# Sequential mutations in a three-helix minibinder against an AMP-binding_C domain-containing protein

The target is an AMP-binding_C domain-containing protein from Rhabditida; the sequence used may be one domain of it.

Target sequence: MKIIILSSIQGEYVAPEKIESVYIRAPCVQQIFVDGNSYERYLIAIVVPDEDAIKQWLRENITSNGNTYEQLLKTKEVQSYVLEQLTKIGKENNLNSMEQVKAVYLTSTAFSVENGLLTPTLKTKRPQLRAVYAEIIKDLYKSLNAL

Starting binder sequence: MEEILEEIIEEVREDKISSRRAEKMFRKAVYQYRAQLAAPDPSEDEEERFERIFRRLSEEFNEAIRAQRAAQ

A model of the two together, with the target as the first chain:
């Protein structure tokens, strides 16, 4: 199990794999990568949402004209929905506030053995995920730290 | 968790779900199974057990999918 130390006044320790094991239970989540580092105060996640669950939510909540699924994943509305669902399942499973992610990036591109992000037994390759999503992670933290 | 994978396989055998949907459900269920082993830190025996279960059930799933497609 890997442990992340967040930069905070208390020097908190979190286990991203524990948090992922909770969040994966959300119906809207297909795959998830939770990350943080000692230079940041917050956790973030890269989420591959369950496409069917998101499309059902969109039909019920969003009138969309001309936007593709990929474009909708970039909208604040869909990102907030996913983040709310993560927070909900996290609270239901006793994640404390330090263990909750504060921002998400949504991608339609699955983590796979073929693209080098999973081992053949489907274990997450964390260094490879950090490398692929490095700029996105940087931008997520830039936005969080501006609040 | 193993029971969830076996249930998906049985639904394919009974032709209750399409191969496309079954493949999606199976991948999600395996990923969830793997993710839950990582919390807490799994022992070496749990990792080995997962690998055996994964190989066996993946083979059974693929056989079920092939049989379903051949019947269509």

Every structure described here is computed, and every reported effect rests on how a structure prediction model scores the interface, not on a measurement.

## Lys28Phe and Tyr31Thr

The way I see it, Lys28Phe together with Tyr31Thr is a predicted loss for binding, and the starting design remains the current lead. Both positions lie on the binder's second helix. In the lead, Lys28 forms a salt bridge with the target's Asp50. Tyr31 rests against the target's Ile24, Gln31 and Leu118, and its side chain hydrogen-bonds to the backbone of Ile32. The model does not place the variant with confidence, so its own contacts cannot be read. The loss plausibly reflects what the new side chains lack: phenylalanine has no charge to offer Asp50, and threonine has no aromatic ring to cover Ile24 and Leu118. Because the two mutations come together, their shares cannot be separated.

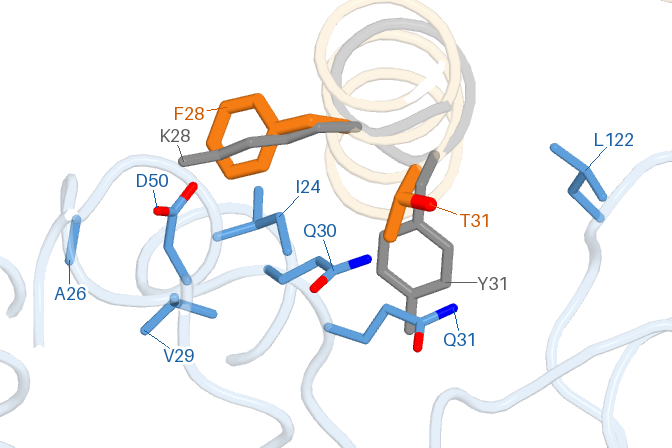
Close-up of Lys28Phe and Tyr31Thr laid onto the earlier design's pose, with old side chains in gray, new ones in orange and target residues, including Ile24, Gln31, Asp50 and Leu122, in blue. These views use one predicted model apiece and draw its polar contacts as dashes; the text follows the consensus of the predictions, so the two can differ.

## Lys24Arg and Leu57Tyr

With Lys24Arg and Leu57Tyr applied, binding to the target is presumably enhanced, and both mutations are carried into the new lead. Residue 24 sits on the second helix, where lysine already pairs with the target's Asp52. Arginine keeps that salt bridge and also lies against the neighboring Glu51. Residue 57, on the third helix, has no steady contact with the target either as leucine or as tyrosine. A likely reason for the gain is that the larger, positively charged arginine suits a patch with two acidic residues side by side. Still, the variant does not isolate Lys24Arg, and a contribution from Tyr57 within the binder cannot be excluded.

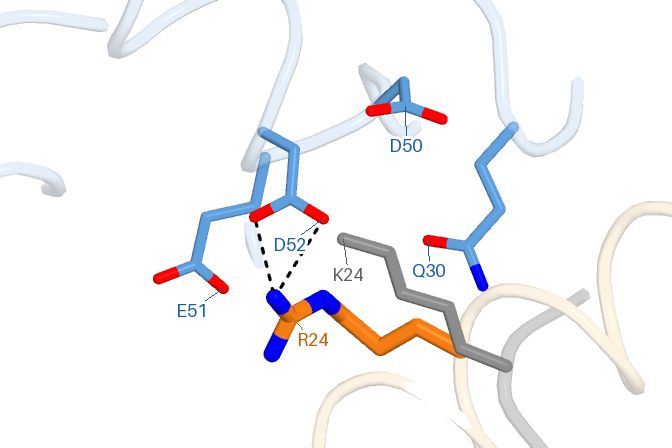
Close-up of Lys24Arg beside the target's Gln30, Asp50, Glu51 and Asp52.

## Arg24Trp and Arg27Glu

It seems that Arg24Trp and Arg27Glu, when placed in the current lead, are unfavorable to binding by the model's estimate; neither is kept. Arg24 holds the salt bridge with Asp52 and the contact with Glu51 just described. Arg27, one helical turn further along, has only a marginal contact with the target's Gln30. In the variant the complex is no longer placed confidently, so no replacement contacts can be described. Charge offers a reasonable explanation: tryptophan removes a positive charge facing Glu51 and Asp52, while glutamate adds a negative one to the same side of the helix. Which of the two does more harm is not resolved.

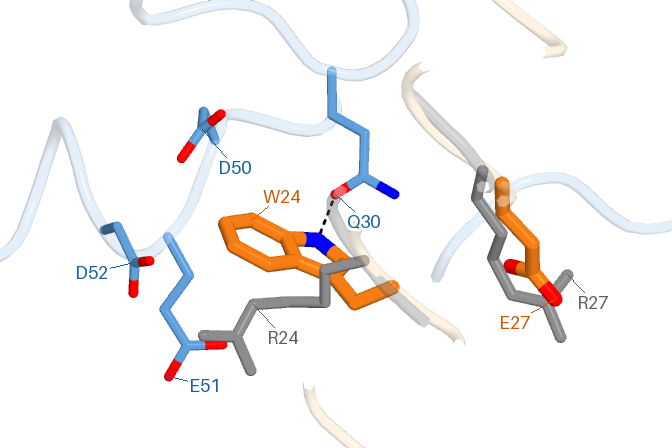
Close-up of Arg24Trp and Arg27Glu, with the target's Gln30, Asp50, Glu51 and Asp52.

## Ala35Glu and Asp41Ser

The way I see it, Ala35Glu combined with Asp41Ser is a large predicted loss for binding, and the lead stands unchanged. Ala35 is on the second helix, only just within reach of the target's Ser21 and Ile24. Asp41 lies in the loop that follows this helix and rests against the target's Met1. With both residues changed, the model has no trustworthy placement for the binder, and the fate of these contacts is unknown. One possible reason is that glutamate puts a bulky, charged group where a small nonpolar one had sat close to the target. The loss of Asp41 may matter as well, and the pair leaves the question open.

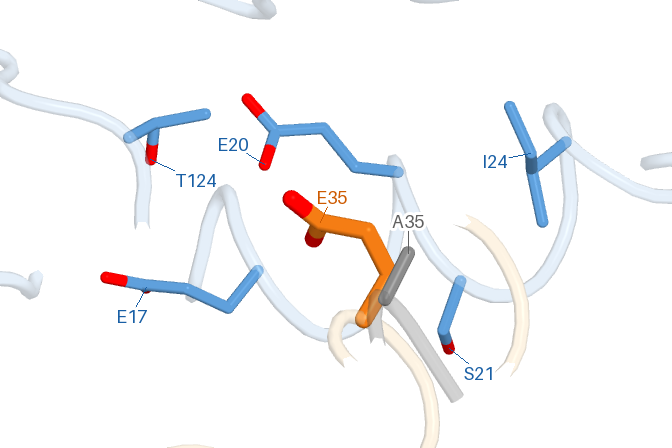
Close-up of Ala35Glu near the target's Glu17, Glu20, Ser21 and Ile24.

## Val30His

With Val30His applied, binding to the target is presumably reduced, and by a wide margin; valine stays. Val30 is on the second helix and makes a single contact, against the target's Leu122. It is a simple meeting of two nonpolar side chains. Once histidine takes its place, the predicted complex becomes too uncertain to interpret. The probable cause is polarity, since an imidazole ring is a poorer partner for leucine than valine's hydrocarbon side chain. Here the mutation stands alone, so the predicted loss belongs to it.

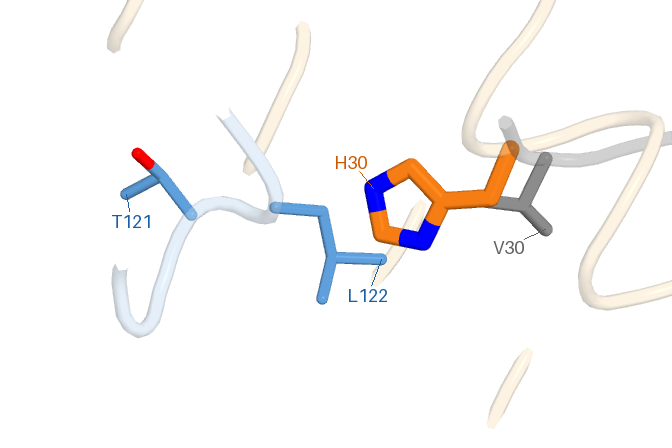
Close-up of Val30His, with the target's Thr121 and Leu122.

## Gln32Arg

It seems that Gln32Arg, when placed in the current lead, is favorable to binding according to the model, and Arg32 is carried forward. The residue lies on the second helix, where glutamine rests against the target's Ile24. Arginine rests against the same isoleucine, and no other change in contact accompanies it. The contacts therefore do not explain the gain. Only the outcome can be credited to this single mutation, not a mechanism.

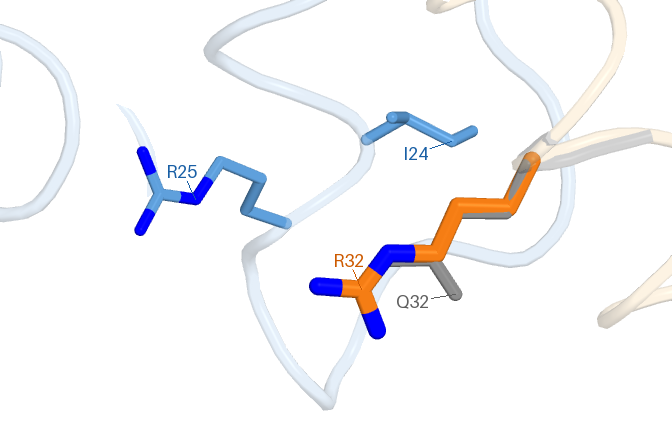
Close-up of Gln32Arg, with the target's Ile24 and Arg25.

## Tyr31Phe

The way I see it, Tyr31Phe is a predicted gain for binding, and phenylalanine enters the lead. In the lead up to this point, Tyr31 touches the target's Ile24, Gln31 and Leu118, and its side chain hydrogen-bonds to the backbone of Ile32 and to Thr124. Phenylalanine gives up both hydrogen bonds, as it must without a hydroxyl group. It keeps the three packing contacts and adds one with Thr124. Elsewhere on the helix, Arg24 gains contact and a salt bridge with Glu51, and Arg27 gains a hydrogen bond to Gln30. The likely lesson is that the nonpolar aromatic ring counts for more here than the hydroxyl.

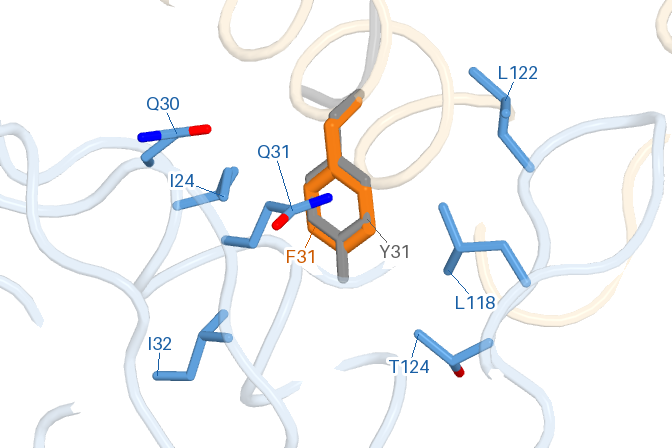
Close-up of Tyr31Phe among the target's Ile24, Gln31, Leu118, Leu122 and Thr124.

## Arg21Gln

With Arg21Gln applied, binding to the target is presumably reduced, and the lead keeps its arginine. Arg21, near the beginning of the interface on the second helix, forms a salt bridge with the target's Asp52. Glutamine retains only a fleeting contact with that aspartate. The salt bridge between Arg24 and Glu51 disappears too, although Arg24 itself is unchanged. Loss of charge is the natural explanation: glutamine is polar but neutral, and cannot pair with Asp52 as arginine does.

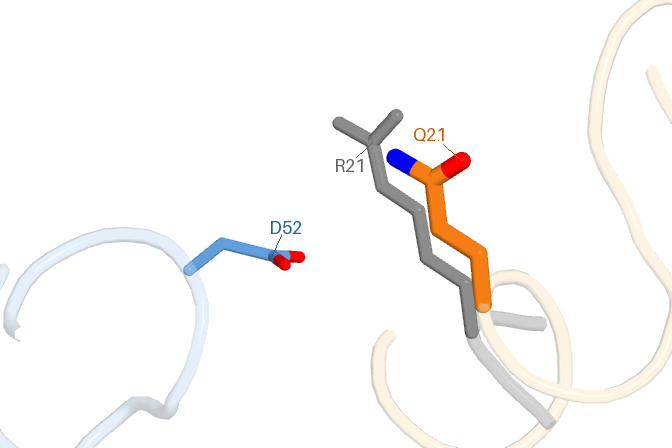
Close-up of Arg21Gln, with the target's Asp52.

## Arg32Val

It seems that Arg32Val, when placed in the current lead, is unfavorable to binding in the model's view, so Arg32 is retained. In the present lead, Arg32 rests against Ile24 and its side chain hydrogen-bonds to that residue's backbone. Valine still touches Ile24 but loses the hydrogen bond, which its hydrocarbon side chain cannot make. The surroundings shift in both directions. Arg20 gains a salt bridge with Asp52, the backbone of Arg24 gains a hydrogen bond to Gln30, and Lys28 gains one to the backbone of Ile24. Against this, Arg24 loses its packing on Glu51, and Arg27 loses its contacts with Gln30 and Ala110. The missing polar group is a plausible reason for the result, though the wider rearrangement may contribute.

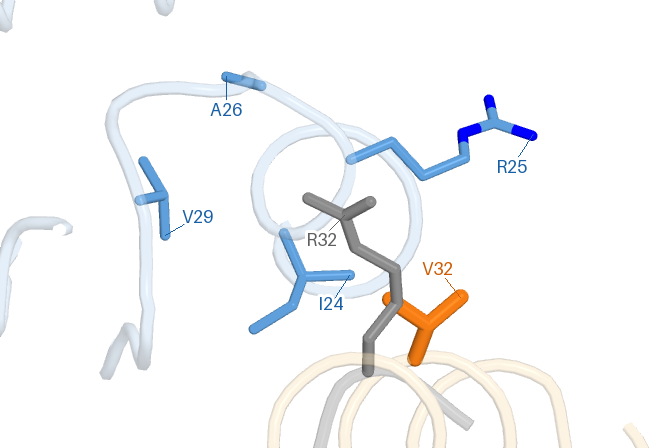
Close-up of Arg32Val, with the target's Ile24, Arg25, Ala26 and Val29.

## Arg34Ala, Pro40Ala and Phe54Arg

The way I see it, the combination of Arg34Ala, Pro40Ala and Phe54Arg is a predicted gain for binding, and all three mutations join the lead. Arg34, on the second helix, hydrogen-bonds to the backbone of the target's Thr121 and touches Leu122 and Lys123, but its positive charge lies close to that of Lys123. Alanine keeps only the contact with Leu122. Pro40, at the end of the same helix, touches Glu17, and Ala40 has no steady contact. Phe54, on the third helix, packs against Leu122; Arg54 does so too and adds a hydrogen bond to the backbone of Pro120.

Other contacts also move. Glu47 gains a salt bridge with Lys123, while Arg32 swaps its hydrogen bond to the Ile24 backbone for packing on Arg25, a residue of like charge. Gln36 and Glu51 lose their contacts with Ile24 and Thr121. Relief of the repulsion between Arg34 and Lys123 may help, but the credit belongs to the set, since no variant separates its members.

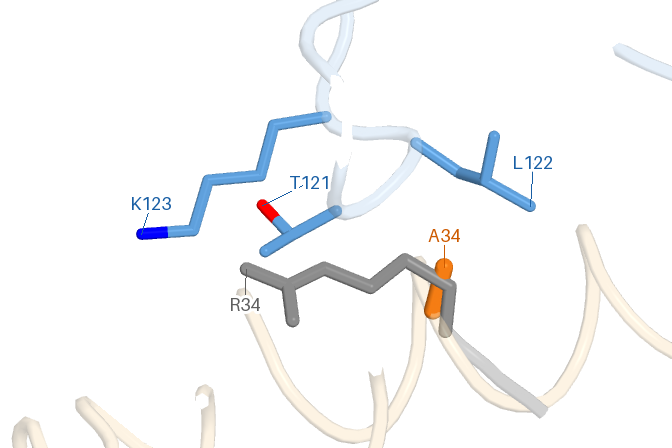
Close-up of Arg34Ala, with the target's Thr121, Leu122 and Lys123.

## Lys28Arg and Ala35Lys

With Lys28Arg and Ala35Lys applied, binding to the target is presumably reduced, and severely; neither is adopted. Lys28 forms its salt bridge with Asp50, touches Gln30 and hydrogen-bonds to the backbone of Pro27. Arg28 holds no steady contact at all, despite having the same charge. Lys35, by contrast, gains contacts that Ala35 lacks: packing on Ile24 and hydrogen bonds to the backbones of Ile24 and Val29. Arg21 loses its packing on Asp52, Phe31 its contact with Thr124, and Arg32 its proximity to the charge of Arg25. The loss of everything Lys28 provides is the likeliest cause, perhaps because the larger arginine does not fit in its place, but Lys35 could be what displaces it.

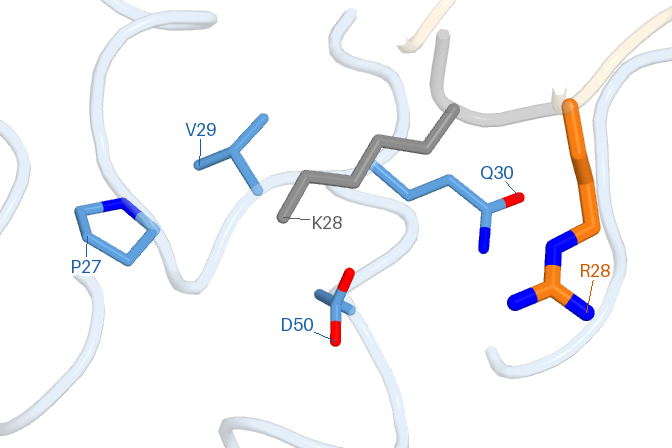
Close-up of Lys28Arg, with the target's Pro27, Val29, Gln30 and Asp50.

## Arg24Phe

It seems that Arg24Phe, when placed in the current lead, is strongly unfavorable to binding by prediction, and the lead is unchanged. Arg24 now forms salt bridges with both Glu51 and Asp52 and also packs against Glu51. With phenylalanine, the model no longer commits to a placement, so no new contacts can be listed. The explanation probably lies in charge: a neutral, nonpolar ring cannot pair with two acidic residues. As a single mutation, this variant shows that the modelled interface depends heavily on residue 24.

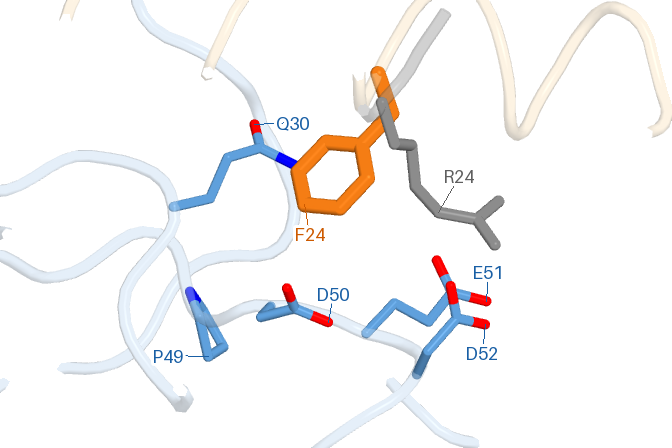
Close-up of Arg24Phe laid onto the earlier design's pose, with the target's Gln30, Asp50, Glu51 and Asp52.

## Ala35Val and Ser43Pro

The way I see it, Ala35Val with Ser43Pro is a predicted gain for binding, and both mutations are carried forward. Ala35 has only slight contact with Ser21 and Ile24. Valine reaches further and settles against Glu20 and Ser21. Residue 43, in the loop between the second and third helices, has no steady contact with the target before or after the change. A modest increase in nonpolar size at position 35 may account for the improvement, though Pro43 could also act through the binder's own structure, and the two are not tested apart.

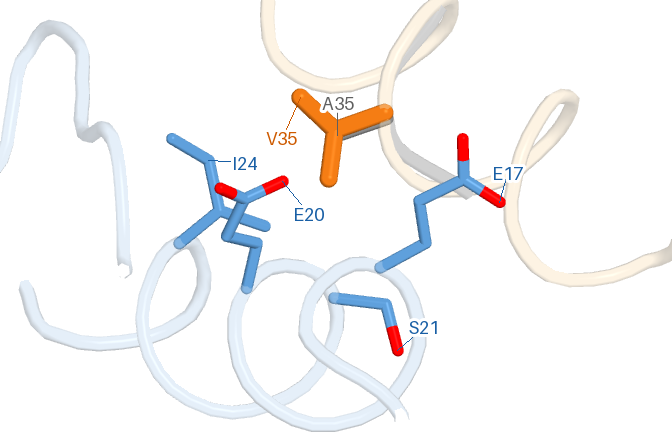
Close-up of Ala35Val, with the target's Glu17, Glu20, Ser21 and Ile24.

## Arg27Ile and Asn62His

With Arg27Ile and Asn62His applied, binding to the target is presumably reduced by a large amount, and both are set aside. Arg27 hydrogen-bonds to Gln30 and packs on Gln31 and Ala110. Isoleucine keeps only faint contact with the two glutamines. Residue 62, on the third helix, has no steady contact in either form. Contacts also vanish at a distance: Arg21 with Asp52, Ala38 with Lys123, and Glu51 with Pro120. A plausible reason is that isoleucine cannot offer the polar glutamines a hydrogen bond, although the part played by His62 is not isolated.

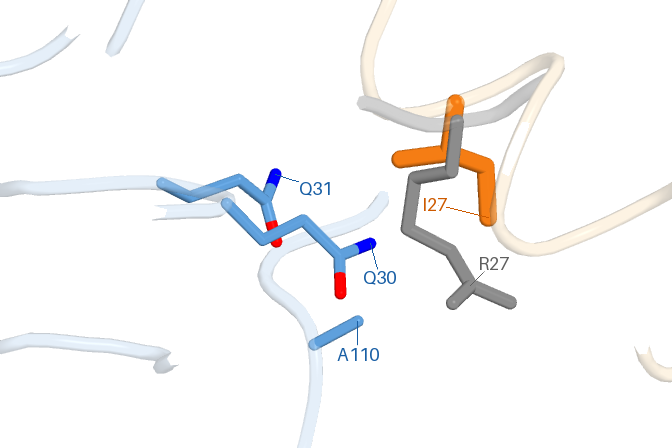
Close-up of Arg27Ile, with the target's Gln30, Gln31 and Ala110.

## Val30Ile

It seems that Val30Ile, when placed in the current lead, is unfavorable to binding in the model's estimate, so Val30 stays. Isoleucine is as nonpolar as valine and still packs on Leu122. Gln36 even gains a hydrogen bond to the backbone of Ser21. However, Arg21 loses its packing on Asp52, Ala38 on Lys123 and Glu51 on Pro120. The extra bulk of isoleucine may disturb how the helices settle on the target, but the direct contact at position 30 does not explain the loss.

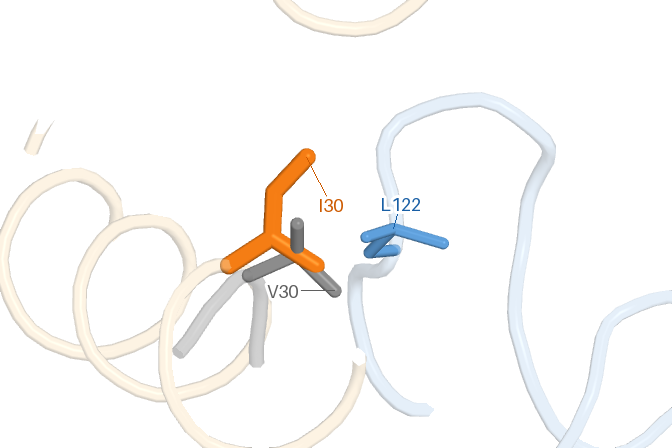
Close-up of Val30Ile, with the target's Leu122.

## Val30His, Glu44Asp and Asn62His

The way I see it, Val30His combined with Glu44Asp and Asn62His is a predicted loss for binding, and the lead is not replaced. His30 keeps a contact with Leu122, as Val30 does. Residues 44 and 62, both on the third helix, touch nothing on the target before or after. The listed contacts thus fail to account for the result. The polarity of histidine against leucine remains a reasonable suspicion, in line with the earlier single mutation, but the other two changes are not excluded.

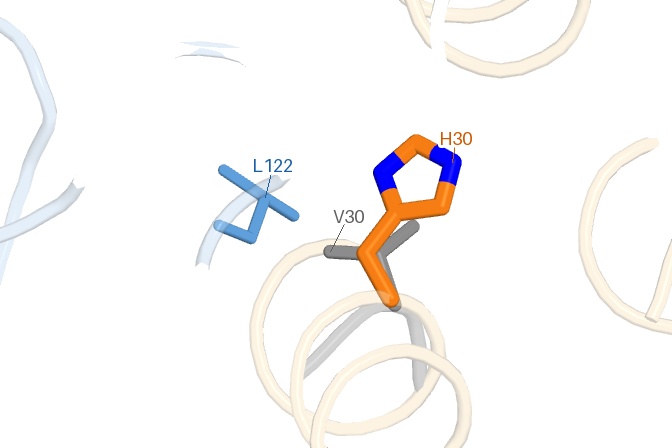
Close-up of Val30His, with the target's Leu122.

## The final design

The best design is the lead established by Ala35Val and Ser43Pro. It is predicted to be far better than the starting design, and the model places its interface with confidence. It carries Lys24Arg, Tyr31Phe, Gln32Arg, Arg34Ala, Ala35Val, Pro40Ala, Ser43Pro, Phe54Arg and Leu57Tyr.

Final binder sequence: MEEILEEIIEEVREDKISSRRAERMFRKAVFRYAVQLAAADPPEDEEERFERIRRRYSEEFNEAIRAQRAAQ

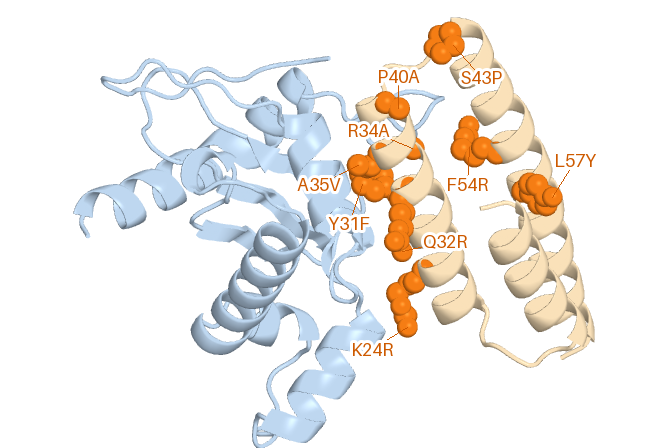
The whole final complex, with the target in pale blue, the binder in pale orange and the side chains that differ from the start shown as orange spheres.

## What this target wants from a binder

The predictions favor a second helix with a positively charged face toward the target's Asp50, Glu51 and Asp52. Arginine suits positions 21 and 24: neutral replacements are predicted to weaken binding at both, and phenylalanine at 24 does so severely. Lysine is preferred at 28, where even arginine fares badly, though each test there includes a second mutation. Arginine at 27 also appears valuable near Gln30, with the same reservation.

Beside this charged face, the target offers nonpolar ground. Position 31 favors an aromatic side chain, with phenylalanine ahead of tyrosine, over Ile24 and Leu118. Position 30 favors valine against Leu122; histidine and the larger isoleucine both lose. Arginine at 32 is predicted to outperform both glutamine and valine, for reasons the contacts only partly show. At 35, valine looks promising, while glutamate and lysine appear only in losing pairs.

Near Lys123, the predictions are consistent with avoiding positive charge at position 34 and placing an acid at 47, but that evidence comes from a combined change. The same holds for arginine at 54. Phe50 contacts Thr121 and Leu122 in the final model, yet it is never varied, so its importance remains untested.